# Designing a nanobody against a DUF1616 domain-containing protein

The target is a DUF1616 domain-containing protein from Haloquadratum walsbyi.

Target sequence: MLLAAIMSTGYLAMNPGLTTAAHSEFFIDPAEPQTNTTTTASYPDRLQPNATTNVTLGIGNHEHQSFSYRITVVWNETTTQSHQLRLADNETRLYPVQLEAPSEPARYRVQFQLYKQNETNPALQTRLFIRVNETATTPR

Starting nanobody, numbered sequentially along the chain: EVQLVESGGGQVETGGSLRLSCQASGSTSDINQVAWFRQRPGKEREFVATINLDYDSTTYGSSVKGRFTISRDNAKSTVYLQMNSLKPEDTAVYYCYAIGDNGFSWGQGTQVTVSS

Predicted complex (target, then binder):
């Protein structure tokens, strides 16, 4: 018991950057997937039914150790994708996700949820709204 | 709809500091993420920093990490970029960018010039 406490204290004194509170970061990267070059391309807020678009997510690991993450993509209340990542300490990764619009016209909330390690509740989340356009249809 | 106005740009010597502001108006309660981008002369816009407003989770581009800090003041509907230890290569037009429930918005930009 005492040795573990002494080791933890000595470790922090030798590595002052670890005095920063442990945390993770999760965001939508507004830039195109080619991450070291910025573009002004914005994500579309409208798609045709079944059309695809790419969204890049940023994940940062500042948990003072290698960390596993799970990302879910949720359209309204339906989970459509699940991704697993492992990041080194102090790594930021830009992770492209291809979204496929549903066939049903509506305004969708597209939510991205980040789970840490084996946790069952999302630790972080962010979102976009996308309108799936109506196509010419026969009434009723 | 959200309108963004950047301010706080100007001239400063190498090693100096500036604080940029991005003030939002309109449907500001619907914003979930704000980012700063910059456009250096002859270059495309590049990512500088972002903040997730639900968690105050922040991330920085590698060229500015440790020197720049993004923060917010909800009472003023304002996001800040504190820029320290400025270098000539930080000379750019700085833009803020918001993601919200009703789409995306760019500000008009503010010029930062760092002299040697």
């Amino acid at each position: 018991m005492l040795l573990a406490a002494i080791m933890s204290t000595g470790y922090l004194a030798m590595n002052p950057g670890l005095t920063t509170a442990a945390h993770s970061e999760f965001f939508i990267d507004p830039a195109e997937p080619q991450t070291n070059t910025t573009t002004t391309a914005s994500y579309p807020d409208r798609l045709q039914p079944n059309a695809t678009t790419n969204v890049t997510l940023g994940i940062g690991n500042h948990e003072h150790q290698s960390f596993s993450y799970r990302i879910t993509v949720v359209w309204n209340e339906t989970t459509t994708q699940s991704h697993q990542l492992r990041l080194a300490d102090n790594e930021t990764r830009l992770y492209p996700v291809q979204l496929e619009a549903p066939s049903e016209p509506a305004r969708y909330r597209v939510q991205f949820q980040l789970y840490k390690q084996n946790e069952t509740n999302p630790a972080l989340q962010t979102r976009l709204f996308i309108r799936v356009n109506e196509t010419a249809t026969t009434p009723r | 709809e959200v309108q963004l106005v950047e301010s706080g740009g100007g001239q400063v010597e190498t090693g100096g500091s500036l604080r940029l502001s991005c003030q939002a108006s309109g449907s500001t309660s619907d914003i979930n993420q704000v980012a700063w981008f910059r456009q250096r002369p002859g270059k495309e816009r590049e990512f500088v920093a972002t903040i997730n407003l639900d968690y105050d989770s922040t991330t920085y581009g590698s060229s500015v990490k440790g020197r720049f800090t993004i923060s917010r003041d909800n009472a003023k509907s304002t996001v800040y970029l504190q820029m320290n230890s400025l270098k000539p290569e930080d000379t750019a037009v700085y833009y803020c960018y918001a993601i919200g429930d009703n789409g995306f918005s760019w500000g008009q930009g503010t010029q930062v010039t760092v002299s040697s």

Every structure and outcome here is a computed prediction, and none rests on measurement.

## Around target Phe27 and Pro30

Problem: Report the expected binding outcome of changing binder tyrosine 97 to arginine, relative to the starting design.

Solution: Binding is likely comparable, so the starting design remains the current lead. In CDR3, Tyr97 rests against target Pro30, whereas arginine only grazes target Pro30, Ala41, Ser42 and Tyr43. Binder Ala35 and Phe47 now reach that proline, and binder Asp30 gains a backbone hydrogen bond to target Arg127, but binder Ile99 leaves target Ile28. These shifts may cancel out.

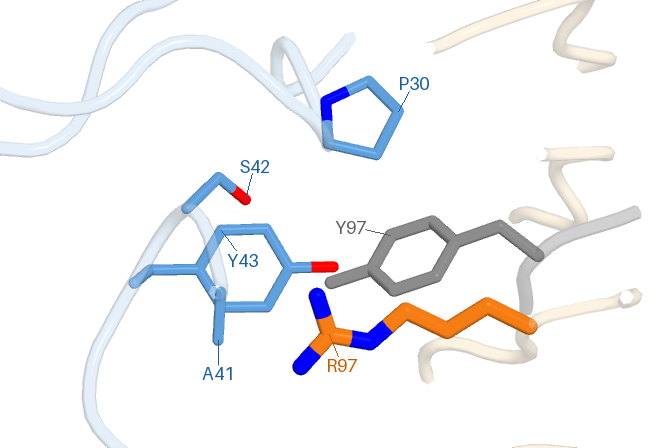
Tyrosine 97 to arginine beside target Pro30, Ala41, Ser42 and Tyr43, with the old side chain gray, the new one orange and target residues blue. These views use one predicted model apiece and draw its polar contacts as dashes; some don't hold up in repeat predictions, and the text doesn't count them.

Problem: Would you expect changing binder threonine 50 to serine to loosen the hold on the target?

Solution: Yes, the predicted hold loosens, and the change is dropped. Thr50 in CDR2 lies against target Phe27. The serine variant cannot be placed reliably, so its contacts are unknown, but losing threonine's methyl group plausibly leaves less nonpolar surface for the ring.

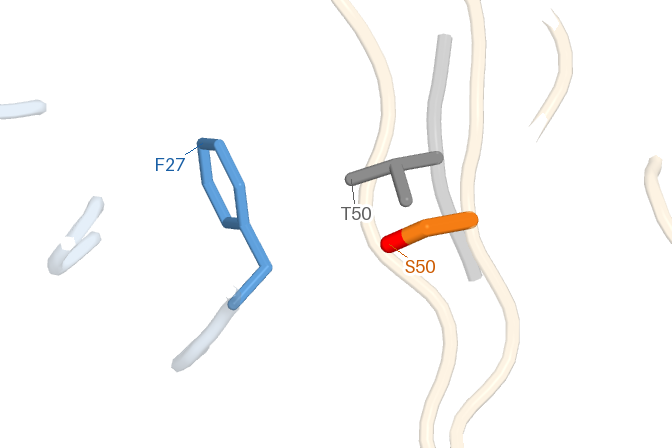
Threonine 50 to serine beside target Phe27.

Problem: Should binder tyrosine 97 to histidine be considered a gain-of-binding change?

Solution: Yes, the variant is predicted to gain binding and becomes the current lead. Histidine preserves tyrosine's contact with target Pro30, and binder Trp106 gains one with target Pro33. A smaller flat ring may fit more comfortably while keeping the proline packing that arginine largely gives up.

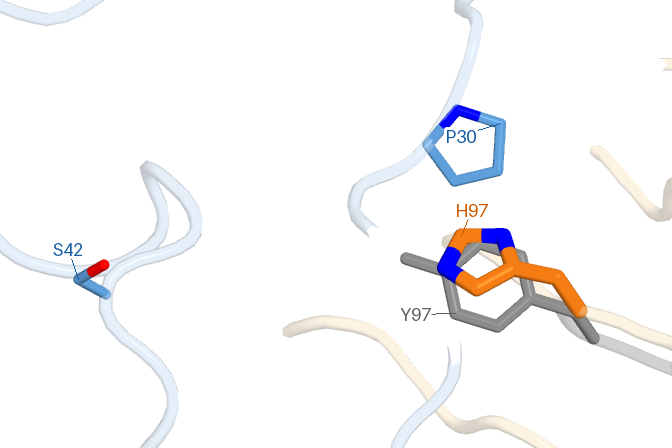
Tyrosine 97 to histidine near target Pro30 and Ser42.

Problem: Explain what changing binder threonine 50 to valine does to binding.

Solution: It enhances predicted binding and is carried forward. Both side chains touch target Phe27, but valine has a methyl in place of the hydroxyl, which probably suits the nonpolar ring better. Binder Asn52 also gains a hydrogen bond to the backbone of target Phe26, and binder Phe104 meets target Ser42, while binder Trp106 loses contact with target Pro30.

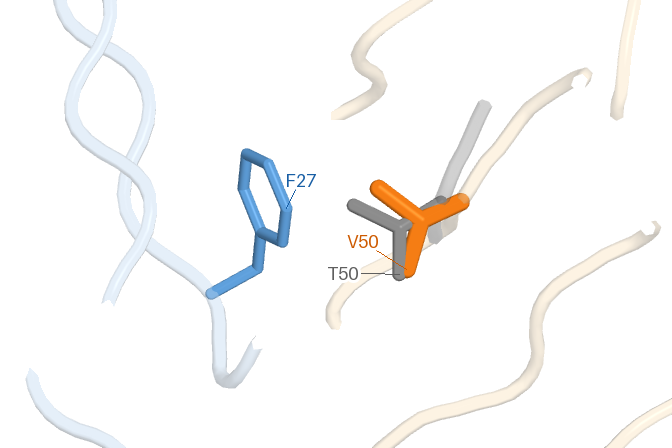
Threonine 50 to valine beside target Phe27.

## Along the target strands bearing Ile28 and Gln125

Problem: Is binder glutamine 33 to phenylalanine a gain-of-affinity change?

Solution: No, predicted affinity falls sharply, and glutamine stays. Gln33 in CDR1 nestles against target Ile28 and hydrogen-bonds to its backbone. Phenylalanine's bulkier side chain cannot form that bond, a possible cause of the loss, although the variant has no dependable modelled position.

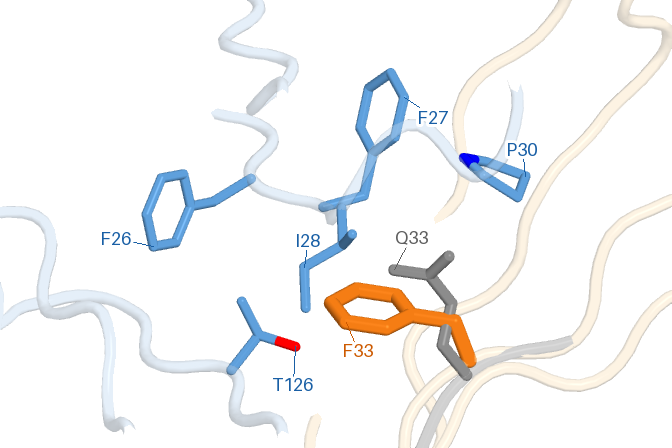
Glutamine 33 to phenylalanine, laid onto the earlier design's pose, with target Phe26, Phe27, Ile28, Pro30 and Thr126.

Problem: Assume binder serine 57 is changed to isoleucine. Is binding predicted to drop?

Solution: No, it is predicted to rise, and this variant becomes the current lead. Ser57 in CDR2 only brushes target Ser24, Glu25 and Phe26, while isoleucine settles against target Glu25 and Leu124. The added nonpolar packing seems to outweigh losing binder Asn52's hydrogen bond to the target Gln125 backbone and binder Phe104's contact with target Ser42.

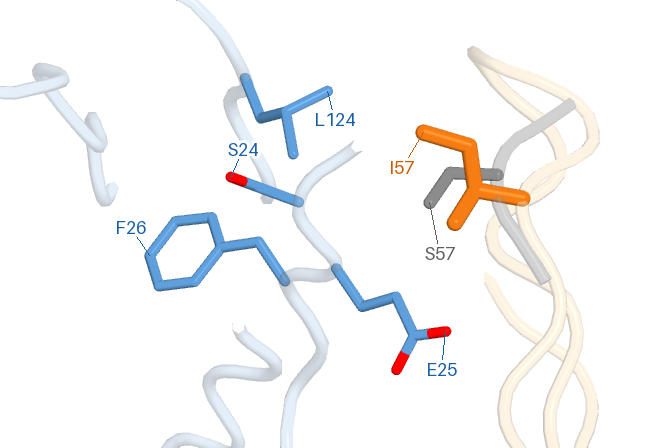
Serine 57 to isoleucine among target Ser24, Glu25, Phe26 and Leu124.

Problem: Report the expected outcome of changing binder glutamine 33 to histidine, relative to the current lead.

Solution: Binding is expected to be severely impaired, so the change is discarded. Histidine keeps the hydrogen bond to the target Ile28 backbone, but trades packing on that residue for target Phe27 and Thr126, also hydrogen-bonding to the latter. Binder Asn102 gains a hydrogen bond to target Arg107. These contacts do not readily explain so large a loss, though glutamine's particular fit against Ile28 may matter.

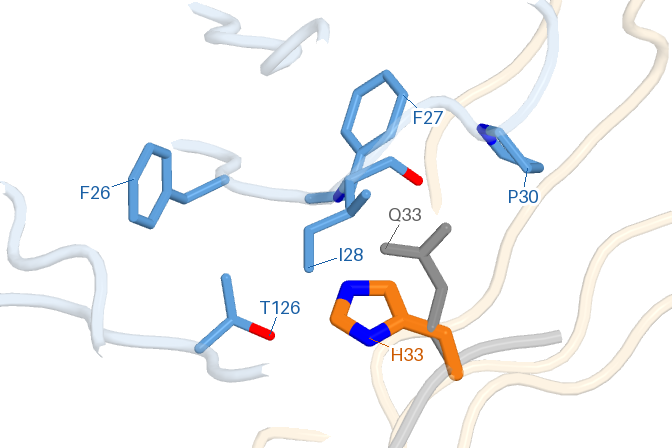
Glutamine 33 to histidine with target Phe26, Phe27, Ile28, Pro30 and Thr126.

Problem: Would you expect changing binder asparagine 32 to alanine to loosen the hold?

Solution: No, the modelled hold is about the same, and the current lead stands. Asn32 in CDR1 hydrogen-bonds to target Thr126 and the backbone of target Arg127. Alanine loses those bonds but retains the packing against Arg127, whose salt bridge passes from binder Asp101 to binder Asp30. Asparagine's polar contacts thus appear dispensable here.

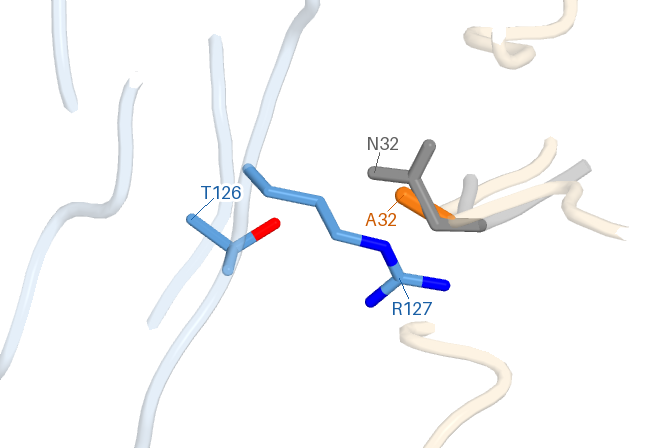
Asparagine 32 to alanine beside target Thr126 and Arg127.

Problem: Does binder tyrosine 55 to tryptophan count as a gain-of-binding change?

Solution: No, it brings a large loss of predicted binding and is set aside. Tyr55 in CDR2 lies across target Leu124 and Gln125 and hydrogen-bonds to the Gln125 backbone. Tryptophan retains only the Gln125 packing, suggesting that its larger ring system fits this strand poorly.

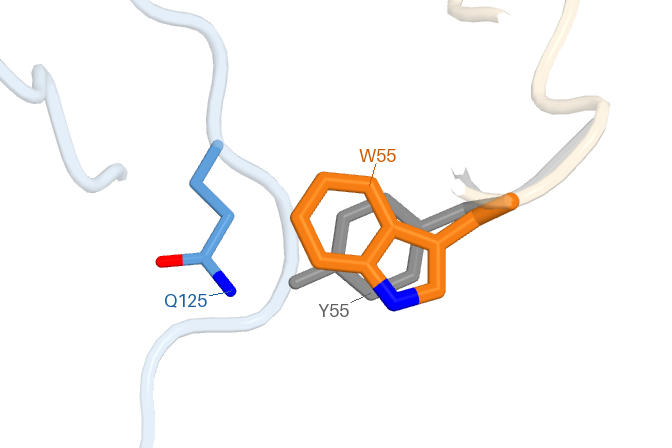
Tyrosine 55 to tryptophan beside target Gln125, with the old binder laid onto the new pose.

## CDR3 and the loop around target Tyr43

Problem: Explain how changing binder isoleucine 99 to leucine affects binding.

Solution: It leaves predicted binding essentially unchanged, so isoleucine stays. Either side chain contacts target Ile28, and leucine also reaches target Tyr43, while binder Asn32 loses its hydrogen bond to target Thr126. This CDR3 site seems to accept either nonpolar shape.

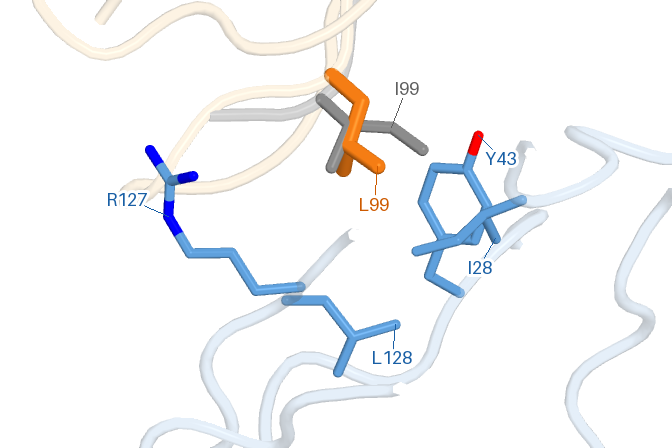
Isoleucine 99 to leucine among target Ile28, Tyr43, Arg127 and Leu128.

## CDR1 opposite target Ile28

Problem: Is binder glutamine 33 to tryptophan a gain-of-affinity change?

Solution: No, it greatly reduces computed affinity and is rejected. No trustworthy pose emerges to show what replaces glutamine's packing and backbone hydrogen bond at target Ile28. Together with phenylalanine and histidine, this step suggests that the site favors a slender, flexible amide over a rigid ring.

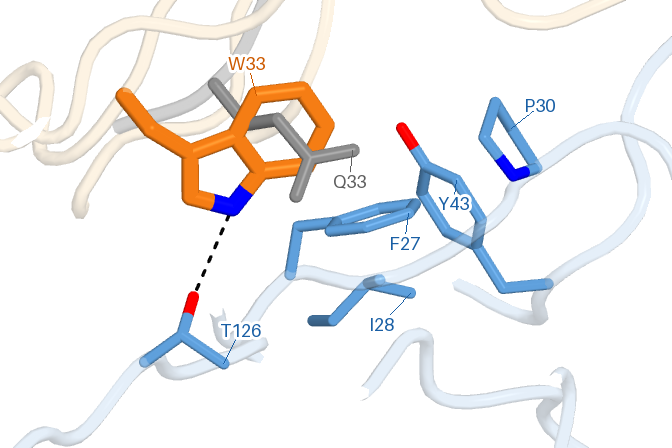
Glutamine 33 to tryptophan with target Phe27, Ile28, Pro30, Tyr43 and Thr126.

## The edge of CDR3

Problem: Suppose binder serine 105 is changed to glutamine. Is binding predicted to drop?

Solution: No, it is predicted to stay level, and the current lead keeps serine. Neither side chain makes lasting contact with the target, which probably explains the indifference. Binder Phe104 picks up a contact with target Asp45 without evident benefit.

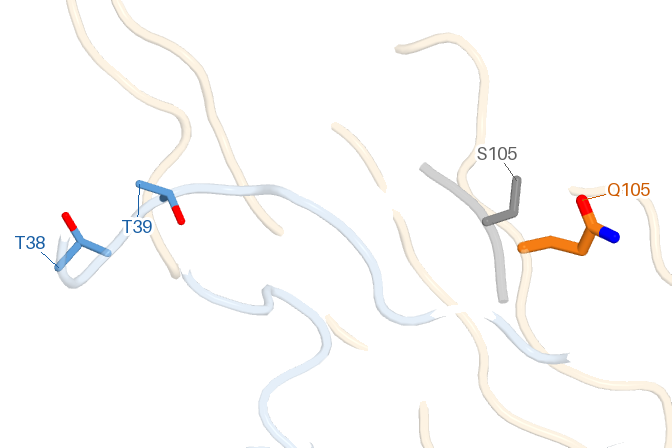
Serine 105 to glutamine with target Thr38 and Thr39.

## From target Leu124 to Phe129

Problem: Report the expected outcome of changing binder aspartate 54 to glutamate, tyrosine 55 to arginine and threonine 58 to alanine together.

Solution: Predicted binding improves on the current lead, and all three CDR2 changes are carried forward. Asp54's salt bridge with target Arg127 gives way to Glu54 packing against target Gln125 and hydrogen-bonding to its side chain and backbone. Arg55 keeps tyrosine's contact with target Leu124 but loses those with Gln125. Position 58 merely skims target Glu25 before and after, and binder Asn52 regains its bond to the Gln125 backbone. Glutamate's longer reach may help, but this step cannot assign credit to any one change.

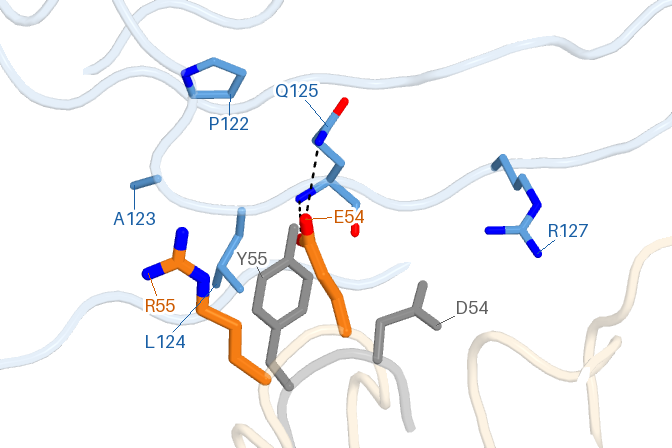
Aspartate 54 to glutamate and tyrosine 55 to arginine near target Pro122, Ala123, Leu124, Gln125 and Arg127.

Problem: Would you expect changing binder aspartate 101 to valine to loosen the hold?

Solution: Yes, the computed hold loosens, so aspartate stays. Asp101 in CDR3 forms a salt bridge with target Arg127 and leans on target Phe129. Valine loses both, keeping only the hydrogen bond from its own backbone to target Arg107. The negative charge is probably what is missed.

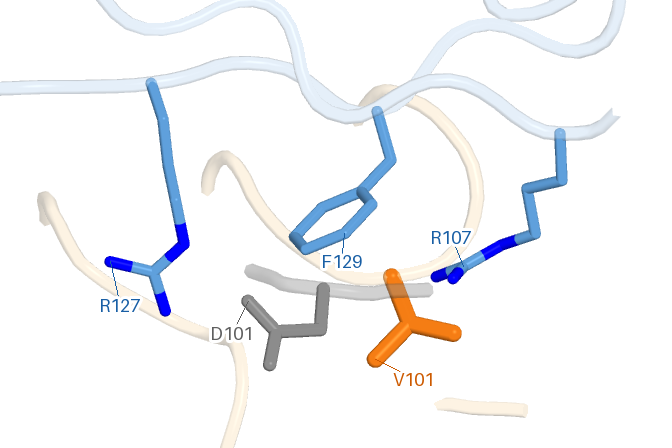
Aspartate 101 to valine among target Arg107, Arg127 and Phe129.

Problem: Should binder arginine 55 to histidine be considered a gain-of-binding change?

Solution: Yes, the variant gains predicted binding and takes over as the current lead. Histidine stays against target Leu124 and adds a hydrogen bond to the target Gln125 backbone. Binder Glu54 exchanges its own bond to that backbone for a salt bridge with target Arg127, and binder Trp106 meets target Thr40. A compact polar ring may restore tyrosine's style of bonding, while removing arginine's charge may free Glu54 to pair with the target.

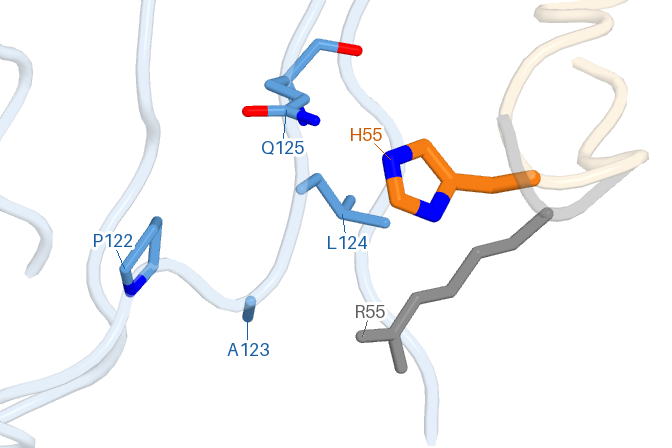
Arginine 55 to histidine beside target Pro122, Ala123, Leu124 and Gln125.

## CDR2 over target Phe26 and Phe27

Problem: Explain what changing binder asparagine 52 to threonine does to binding.

Solution: It impairs predicted binding and is not kept. Asn52 hydrogen-bonds to the backbones of target Phe26 and Gln125, whereas threonine simply rests on target Phe27. Target Arg127 also loses its packing with binder Asn32 and its salt bridge with binder Glu54. The shorter, branched side chain apparently cannot bridge the strands as the amide does.

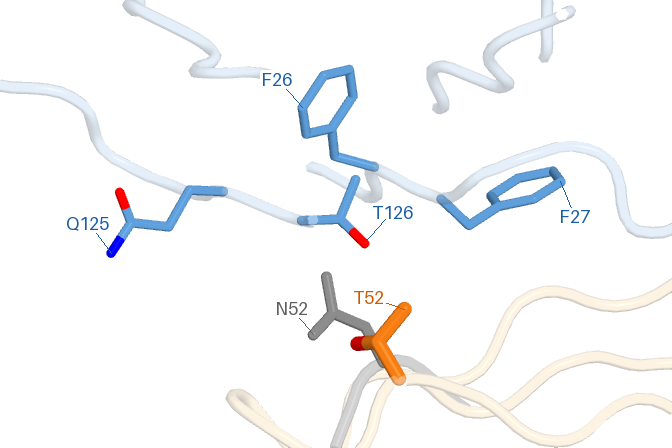
Asparagine 52 to threonine with target Phe26, Phe27, Gln125 and Thr126.

Problem: Is binder valine 50 to tyrosine a gain-of-affinity change?

Solution: No, it reduces expected affinity, and valine stays. Tyrosine maintains the contact with target Phe27, reaches target Pro30 and hydrogen-bonds to target Asp29. Binder Arg45 meets target Pro33, while binder Trp106 leaves target Thr40. The contacts alone do not explain the loss, though the bulky ring may shift how the binder sits.

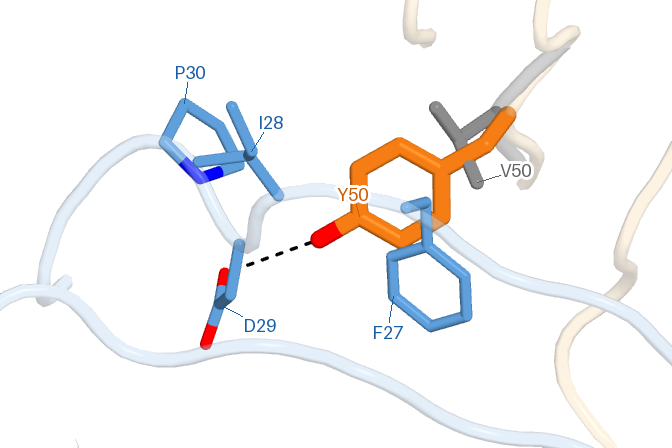
Valine 50 to tyrosine beside target Phe27, Ile28, Asp29 and Pro30.

## What this target wants from a binder

The best design overall is predicted to bind far better than the start, with a confidently modelled interface. It combines threonine 50 to valine, aspartate 54 to glutamate, tyrosine 55 to histidine, serine 57 to isoleucine, threonine 58 to alanine and tyrosine 97 to histidine.

Final sequence: EVQLVESGGGQVETGGSLRLSCQASGSTSDINQVAWFRQRPGKEREFVAVINLEHDIATYGSSVKGRFTISRDNAKSTVYLQMNSLKPEDTAVYYCHAIGDNGFSWGQGTQVTVSS

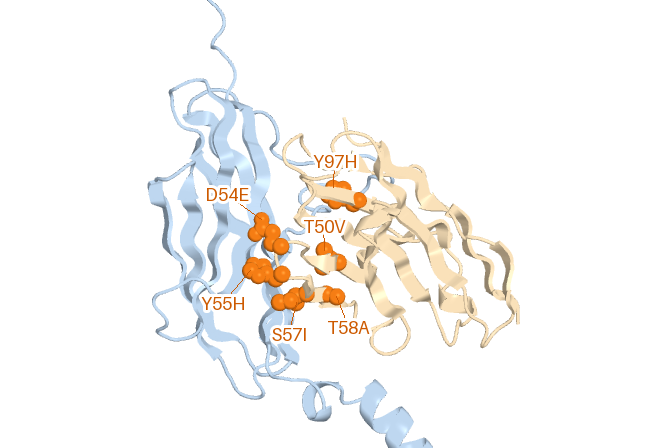
The whole final complex, with the target pale blue, the binder pale orange and side chains that differ from the start as orange spheres.

The predictions favor polar side chains that reach the backbone of the target's strands: binder Gln33 at target Ile28, binder Asn52 between target Phe26 and Gln125, and binder His55 at target Gln125. Around these they favor moderately sized packing groups, with binder Val50 on target Phe27, binder Ile57 on target Glu25 and Leu124, and binder His97 on target Pro30. Target Arg127 pairs with the binder's acidic Asp101 and Glu54, although the change to Glu54 is never tested alone. Binder Phe104 and Trp106 cover the loop around target Thr40 and Tyr43, but their importance is untested.

Binder positions 32, 99 and 105 tolerate the alternatives tried. The predictions argue against rings at binder position 33, serine or tyrosine at 50, threonine at 52, tryptophan at 55 and valine in place of the acid at 101.